Engineer: The target is carboxymuconolactone decarboxylase: MDAKVDAYKEGMAQMGNELPRVTEAYHAFTGECFADGALNAKQKQLIALGIGLFANNEICTLYHVEEAISSGASDQEIMETAAVAAALGGGHAMSQGVTRLRQALHGKKQIQ

The starting antibody Fv, numbered sequentially along each chain, is: VH: QVQLQESGPGLVKPSETLSLTCTVSGFSISDDQWHWVRQAPGKGLEWLGVIFSDGRTHYNTPFTSRLTISVDTSKNQFSLKLSSVTAADTAVYYCARARNNAFAHWGQGTLVTVSS VL: EIVLTQSPDFQSVTPKEKVTITCRASQSIIYKLHWYQQKPDQSPKLLIKHASTLASGIPSRFSGSGSGTDFTLTINSLEAEDAATYYCQQRDILLYTFGQGTKLEIK

Predicted structure:
């Protein structure tokens, strides 16, 4: 778990040697995205965790669960974030079922 | 308008327990991270540990066996206990509030001297 | 443990000069570095968050840059009240660490 996040961080250090201005700009941008604002840092890290889970991105998921913990997120808050991502996964499929798929089924009954 | 104030004995004998309290005003301790940092005379800053609003703690490695941080939400206070102290534990002790894992608010510091 | 090494340890500076202080991390911390100012007999004060973002109320003569392992604090047109010790702090791993400090004195 930690090894994959550490490998990412080492890769970003190598990118910093190769493309220093790109890496600096990227980290300045992401740092501002996660700064305290109307949503605090903990809430932003939990949002990022949910996005990583839904996108099925392992490094993003592991990275942001570590950030969430260090921002004060409890085990319960982390698991609730997973539940929100799961609800969106279900809703992604169900929303198509109750709209586009029903329309396709209606078309088949019109032929019969 | 968050204010933090350290309090406790300024002198502690070797091998005894150093005990400090940080009183927080202008904000509830139930929503943030609360840290202890110390500074030996003429030296740099040393992070000791954190307590989160749900009571979970993390301690710097050298202190894991000696340090206890606790919270009393009814008094809006959090506390530090450091057992088995030596002269090396003589320092100014600061409590601090972290936002975004940055220490934006600090107490004024209290000197604790460990001496026979 | 992430070791932060500051350079220089000490610098004597003249008002209105540009001052550069560096902080090097023993491993990549991406952008997760903060800078603090500590005046004599005072508590530390947060200057810069996440390598480059000024904290609330900090004058624009202060700026930060860097990512990965190499970070820089810059004071453009130094003022007399900037005489202080400056610390970097990493927040990448819960076992937070500080650099050893850089003391600035004004001539």
């Amino acid at each position: 778990m930690d090894a994959k996040v550490d490998a990412y961080k080492e890769g970003m250090a190598q990118m910093g040697n190769e493309l220093p201005r790109v890496t600096e700009a990227y980290h300045a941008f992401t740092g501002e995205c996660f700064a305290d604002g109307a949503l605090n840092a903990k809430q932003k890290q939990l949002i990022a965790l949910g996005i990583g889970l839904f996108a099925n991105n392992e490094i993003c998921t592991l990275y942001h669960v570590e950030e969430a913990i260090s921002s004060g997120a409890s085990d319960q808050e982390i698991m609730e974030t997973a539940a929100v991502a799961a609800a969106l996964g279900g809703g992604h499929a169900m929303s198509q079922g109750v709209t586009r798929l029903r329309q396709a089924l209606h078309g088949k009954k019109q032929i019969q | 308008q968050v204010q933090l104030q350290e309090s406790g004995p300024g002198l502690v004998k070797p091998s005894e327990t150093l005990s400090l309290t940080c009183t927080v005003s202008g904000f509830s301790i139930s929503d943030d991270q609360w840290h202890w940092v110390r500074q030996a005379p003429g030296k740099g800053l040393e992070w000791l540990g954190v307590i989160f609003s749900d009571g979970r703690t993390h301690y710097n490695t050298p202190f894991t066996s000696r340090l206890t941080i606790s919270v009393d939400t009814s008094k809006n206070q959090f506390s530090l206990k450091l057992s088995s102290v030596t002269a090396a534990d003589t320092a100014v002790y600061y409590c601090a509030r972290a936002r975004n894992n940055a220490f934006a608010h600090w107490g004024q510091g209290t000197l604790v001297t460990v001496s026979s | 443990e992430i070791v932060l090494t500051q350079s220089p340890d000490f610098q004597s500076v003249t008002p209105k000069e540009k001052v550069t202080i560096t902080c090097r991390a023993s491993q990549s911390i991406i952008y997760k570095l903060h800078w603090y100012q500590q005046k004599p007999d005072q508590s530390p004060k947060l200057l810069i968050k996440h390598a480059s973002t000024l904290a609330s109320g900090i004058p624009s003569r202060f700026s930060g840059s860097g990512s990965g392992t190499d970070f820089t604090l810059t004071i453009n047109s130094l003022e007399a009240e900037d005489a202080a010790t400056y610390y970097c702090q990493q927040r990448d791993i819960l076992l937070y660490t500080f650099g050893q400090g850089t003391k600035l004195e004004i001539k």

Analyst: All structures and binding outcomes here are computed, not measured.

Engineer: What do heavy R56L and heavy N100Q do?

Analyst: Predicted binding is reduced. In the parent, heavy R56 in CDR-H2 hydrogen-bonds to the backbone of target G72 and A73, and heavy N100 in CDR-H3 to that of target F34 and D36. Leucine's side chain cannot make such bonds, and glutamine may reach too far, but the variant has no reliable pose to confirm either explanation.

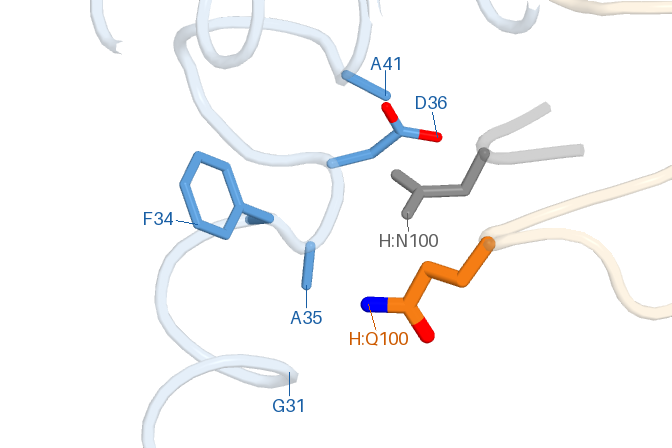
Heavy N100Q, old side chain gray and new orange, with target G31, F34, A35, D36 and A41 in blue. These views use one predicted model apiece and draw its polar contacts as dashes; only those that persist from model to model count as bonds in the text.

Engineer: How about heavy S53G with light I30W?

Analyst: Predicted binding is essentially unchanged, so the parent stays. Heavy position 53 makes no steady contact either way. In CDR-L1, light I30 rests against target K9, H27 and Y63; tryptophan adds Y8, M12 and a hydrogen bond to H27. Elsewhere, contacts with target S70 form while heavy N100 loses target A35 and D36, so gains and losses may cancel.

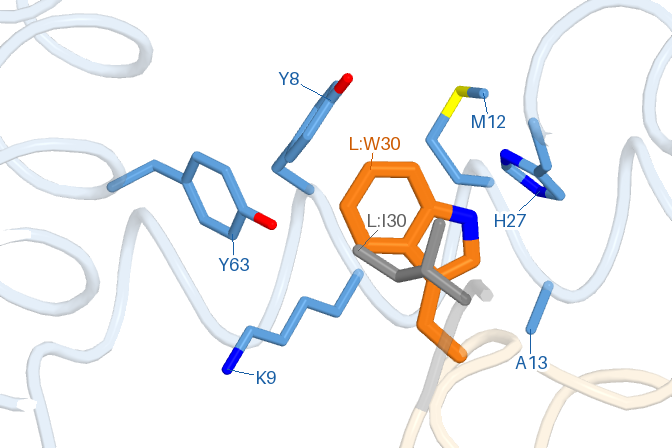
Light I30W with target Y8, K9, M12, H27 and Y63.

Engineer: And heavy A104E with light I30F?

Analyst: The pair is computed to be about neutral and is not kept. Neither residue at heavy 104 engages the target steadily. Light F30 extends its packing to target Y8 and M12, but again gains at target S70 accompany losses at heavy N100.

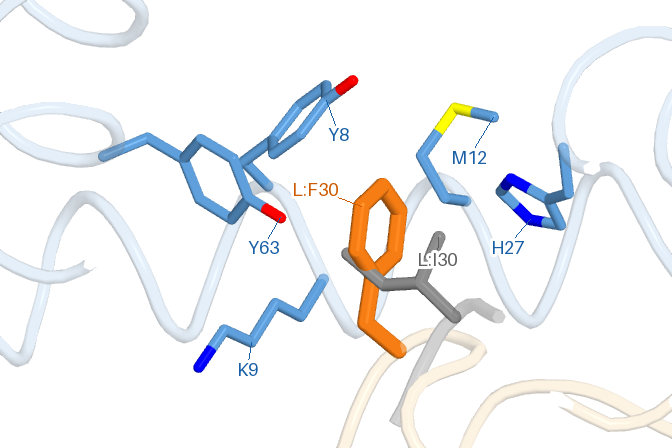
Light I30F beside target Y8, K9, M12, H27 and Y63.

Engineer: What happens with heavy R56L, N100F and N101S?

Analyst: The calculation disfavors them. Heavy N101 only grazes target S70 and S71, whereas the other two changes put nonpolar groups where polar ones bond to the target backbone. That is a plausible cost, though the variant cannot be placed with confidence.

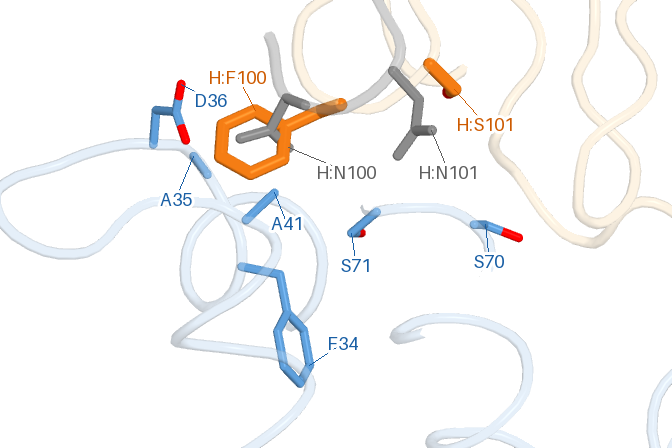
Heavy N100F and N101S with target F34, A35, D36, S70 and S71.

Engineer: What about heavy N100I and light S28W?

Analyst: This step is computed to be unfavorable. Isoleucine cannot reproduce the side-chain hydrogen bonds of heavy N100. Light S28 lies against target K9 and bonds to its backbone, which bulky tryptophan may not manage. Without a dependable pose, both remain inferences.

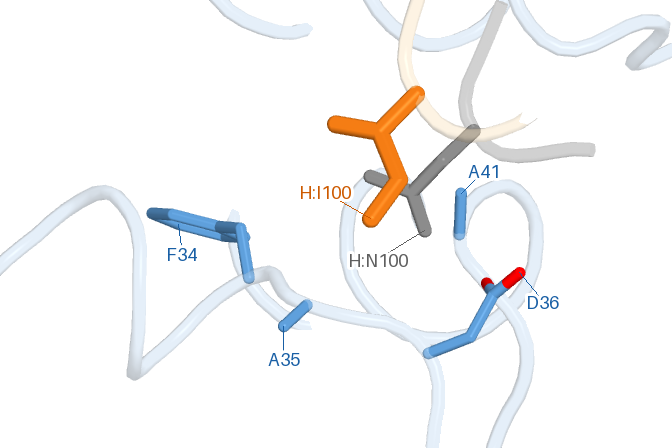
Heavy N100I near target F34, A35, D36 and A41.

Engineer: And heavy F52L with light S28D?

Analyst: Predicted binding is reduced, and the variant's placement is uncertain. Leucine may cover target S70 and G72 less well than the ring of heavy F52. Aspartate, although near the positive target K9, lacks the hydroxyl that lets serine donate a hydrogen bond.

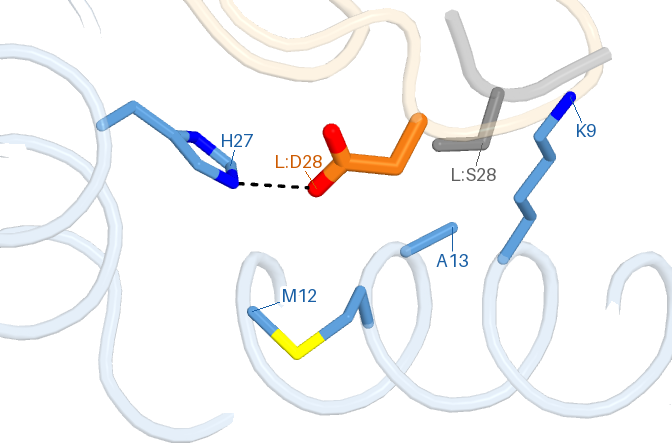
Light S28D with target K9, M12, A13 and H27.

Engineer: What comes of heavy N101Y and light I93T?

Analyst: Predicted binding is improved, and this becomes the parent. Where asparagine hardly reached, heavy Y101 packs against target S70 and S71 and bonds to the backbone of E67. In CDR-L3, light T93 meets target M1, where isoleucine had no steady partner. Either change could help offset the light chain's lost contacts with target E24, H27 and E32.

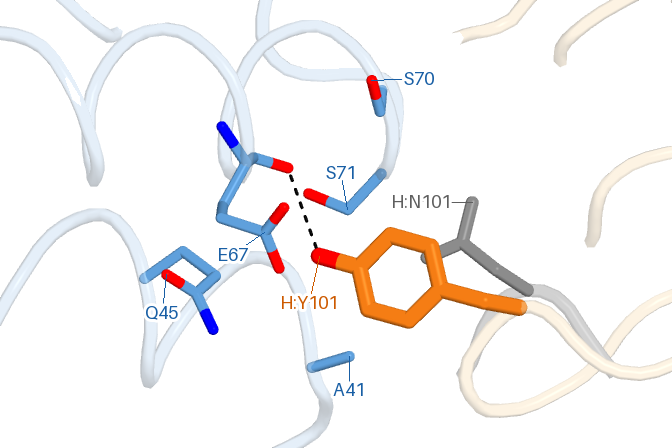
Heavy N101Y among target A41, Q45, E67, S70 and S71.

Engineer: How do light I30F, K32F and L94P fare?

Analyst: They are strongly disfavored by the calculation, which finds no trustworthy pose. The parent's light K32 forms a salt bridge with target E67 and a hydrogen bond with Y63, and phenylalanine can supply neither. Light I30F was tolerated earlier and light L94 only brushes target S70, so losing lysine is the main suspect, though proline could also distort CDR-L3.

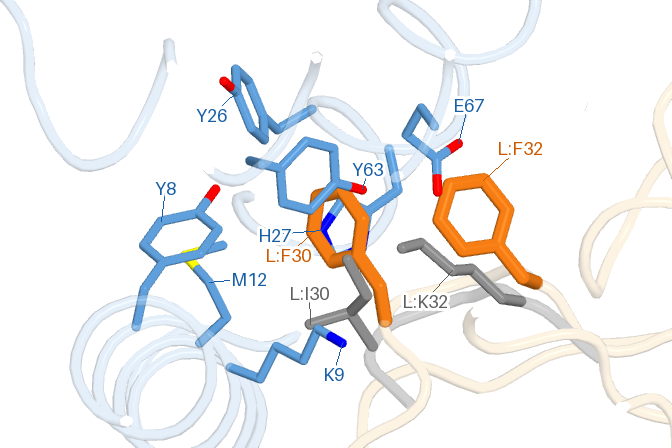
Light I30F and K32F laid onto the parent's pose, with target K9, M12, H27, Y63 and E67.

Engineer: What does light I30W do alone on this parent?

Analyst: It is computed to be unfavorable. Tryptophan keeps isoleucine's contacts with target K9, M12 and Y63 and adds Y8 and H27. However, nearby light S28 loses its packing against target K9 and E10 and its backbone bond to E10. The large ring may gain its contacts at a neighbor's expense.

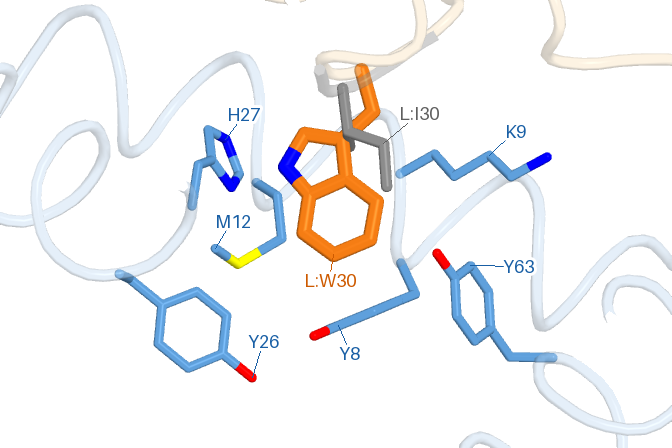
Light I30W among target Y8, K9, M12, Y26, H27 and Y63.

Engineer: What about heavy S53E, heavy R99Y and light T93S?

Analyst: The calculation favors the set, and all three carry forward. Heavy E53 gives a previously idle position a salt bridge to target K42. Heavy Y99 packs against target D36 in place of arginine's salt bridge, and light S93 lets go of target M1. Heavy N100 also gains a backbone bond to target D36, while heavy Y101 shifts from target E67, S70 and S71 toward F34 and A41. No single change can take the credit.

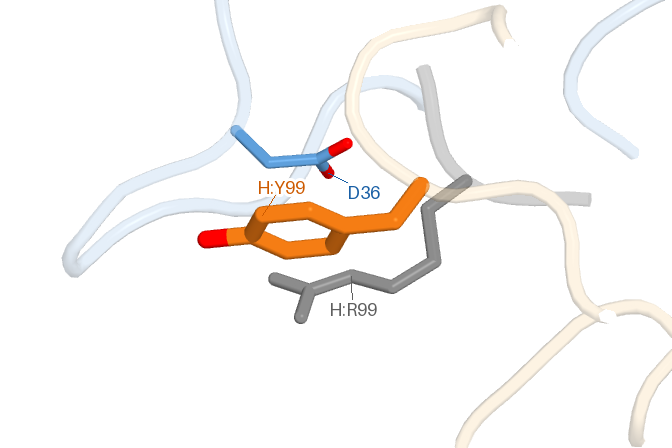
Heavy R99Y next to target D36.

Engineer: And heavy Q33N?

Analyst: Predicted binding is improved, making this the parent. Both amides at this CDR-H1 position bond to the backbone of target S71, and heavy F52 loses its contact with that residue. The shorter side chain may be easier to hold in place, but the contacts do not explain the gain.

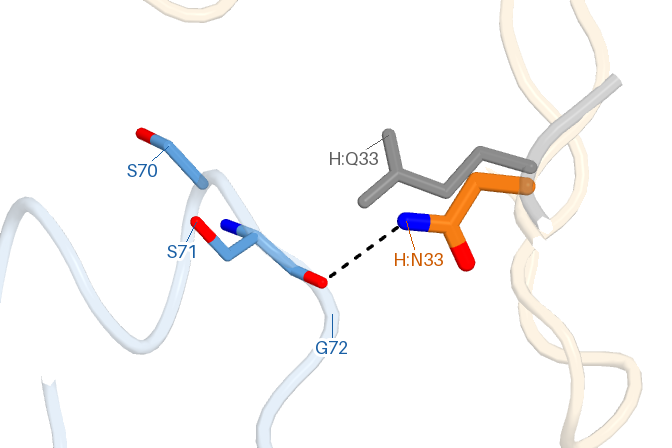
Heavy Q33N with target S70, S71 and G72.

Engineer: What follows from light S28G and I30M?

Analyst: They leave predicted binding about the same, so neither is kept. Glycine retains the backbone bond to target E10 but gives up serine's other contacts with K9 and E10. Methionine adds packing against target Y8 and H27, perhaps compensating.

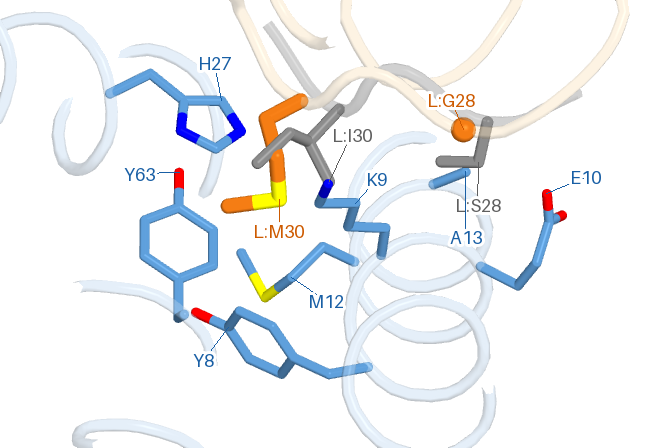
Light I30M and S28G with target Y8, K9, E10, M12, H27 and Y63.

Engineer: How about heavy A98I with light S52H?

Analyst: This step is computed to be favorable and becomes the parent. In CDR-L2, light H52 packs against target E24, which serine scarcely reached, so a larger polar side chain may suit that acidic spot. Heavy 98 has no steady target contact before or after, but isoleucine could contribute by supporting CDR-H3.

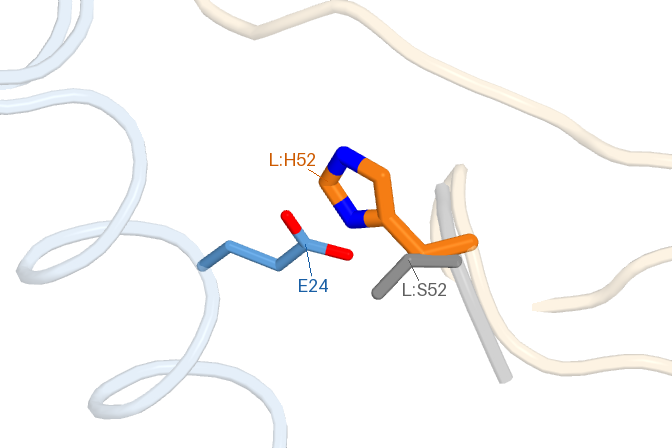
Light S52H beside target E24.

Engineer: And heavy N33T with light S28Y?

Analyst: Predicted binding is greatly reduced. Heavy T33 loses the bond to the target S71 backbone, possibly because threonine is too short. Light Y28 reaches target M12, A13 and H27 but gives up serine's bond to the K9 backbone, and light I30 and D92 each lose some packing. Either change could be responsible.

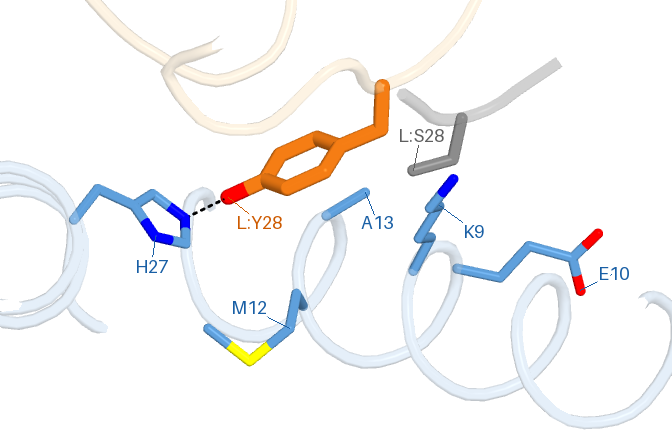
Light S28Y with target K9, E10, M12, A13 and H27.

Engineer: What do heavy Y101N and light R91N do?

Analyst: The calculation strongly disfavors them. Heavy Y101 lies against target F34 and A41 and bonds to Q45 and the F34 backbone, while asparagine only skims that surface. Light N91 loses arginine's salt bridge to target E67, and light K32 parts from target Y63. Losing both a ring and a complementary charge probably explains the drop, though their shares are unknown.

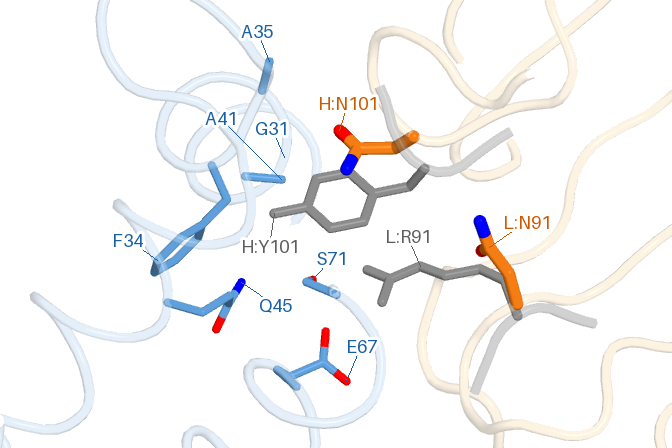
Heavy Y101N and light R91N with target F34, A41, Q45 and E67.

Engineer: Which design ranks highest overall?

Analyst: The one carrying heavy Q33N, S53E, A98I, R99Y and N101Y with light S52H and I93S. Its predicted binding is far better than the starting design's, and its interface is modelled with moderate confidence: VH: QVQLQESGPGLVKPSETLSLTCTVSGFSISDDNWHWVRQAPGKGLEWLGVIFEDGRTHYNTPFTSRLTISVDTSKNQFSLKLSSVTAADTAVYYCARIYNYAFAHWGQGTLVTVSS VL: EIVLTQSPDFQSVTPKEKVTITCRASQSIIYKLHWYQQKPDQSPKLLIKHAHTLASGIPSRFSGSGSGTDFTLTINSLEAEDAATYYCQQRDSLLYTFGQGTKLEIK

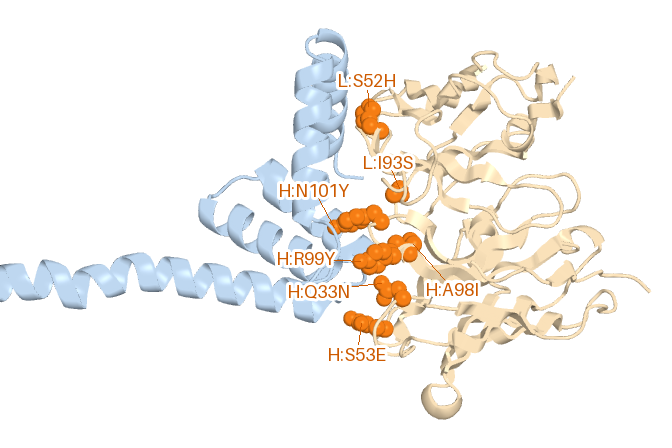
The final complex, target pale blue and binder pale orange, with side chains that differ from the start as orange spheres.

Engineer: What does this target want from a binder?

Analyst: The predictions favor polar side chains that reach the target backbone: heavy N33 at target S71, heavy R56 at G72 and heavy N100 at D36. They also favor complementary charges, with light K32 and R91 at target E67, light D92 at K9 and heavy E53 at K42. Rings supply packing through heavy F52, Y99 and Y101 and light H52, while small, polar light S28 and medium-sized light I30 suffice around target K9.

They argue against tryptophan at light 30 and against combinations that put aromatics or aspartate at light 28, replace heavy N100, remove the amide at heavy 33 or strip the positive charges facing target E67. Most of these preferences come from grouped changes, so each individual assignment is tentative.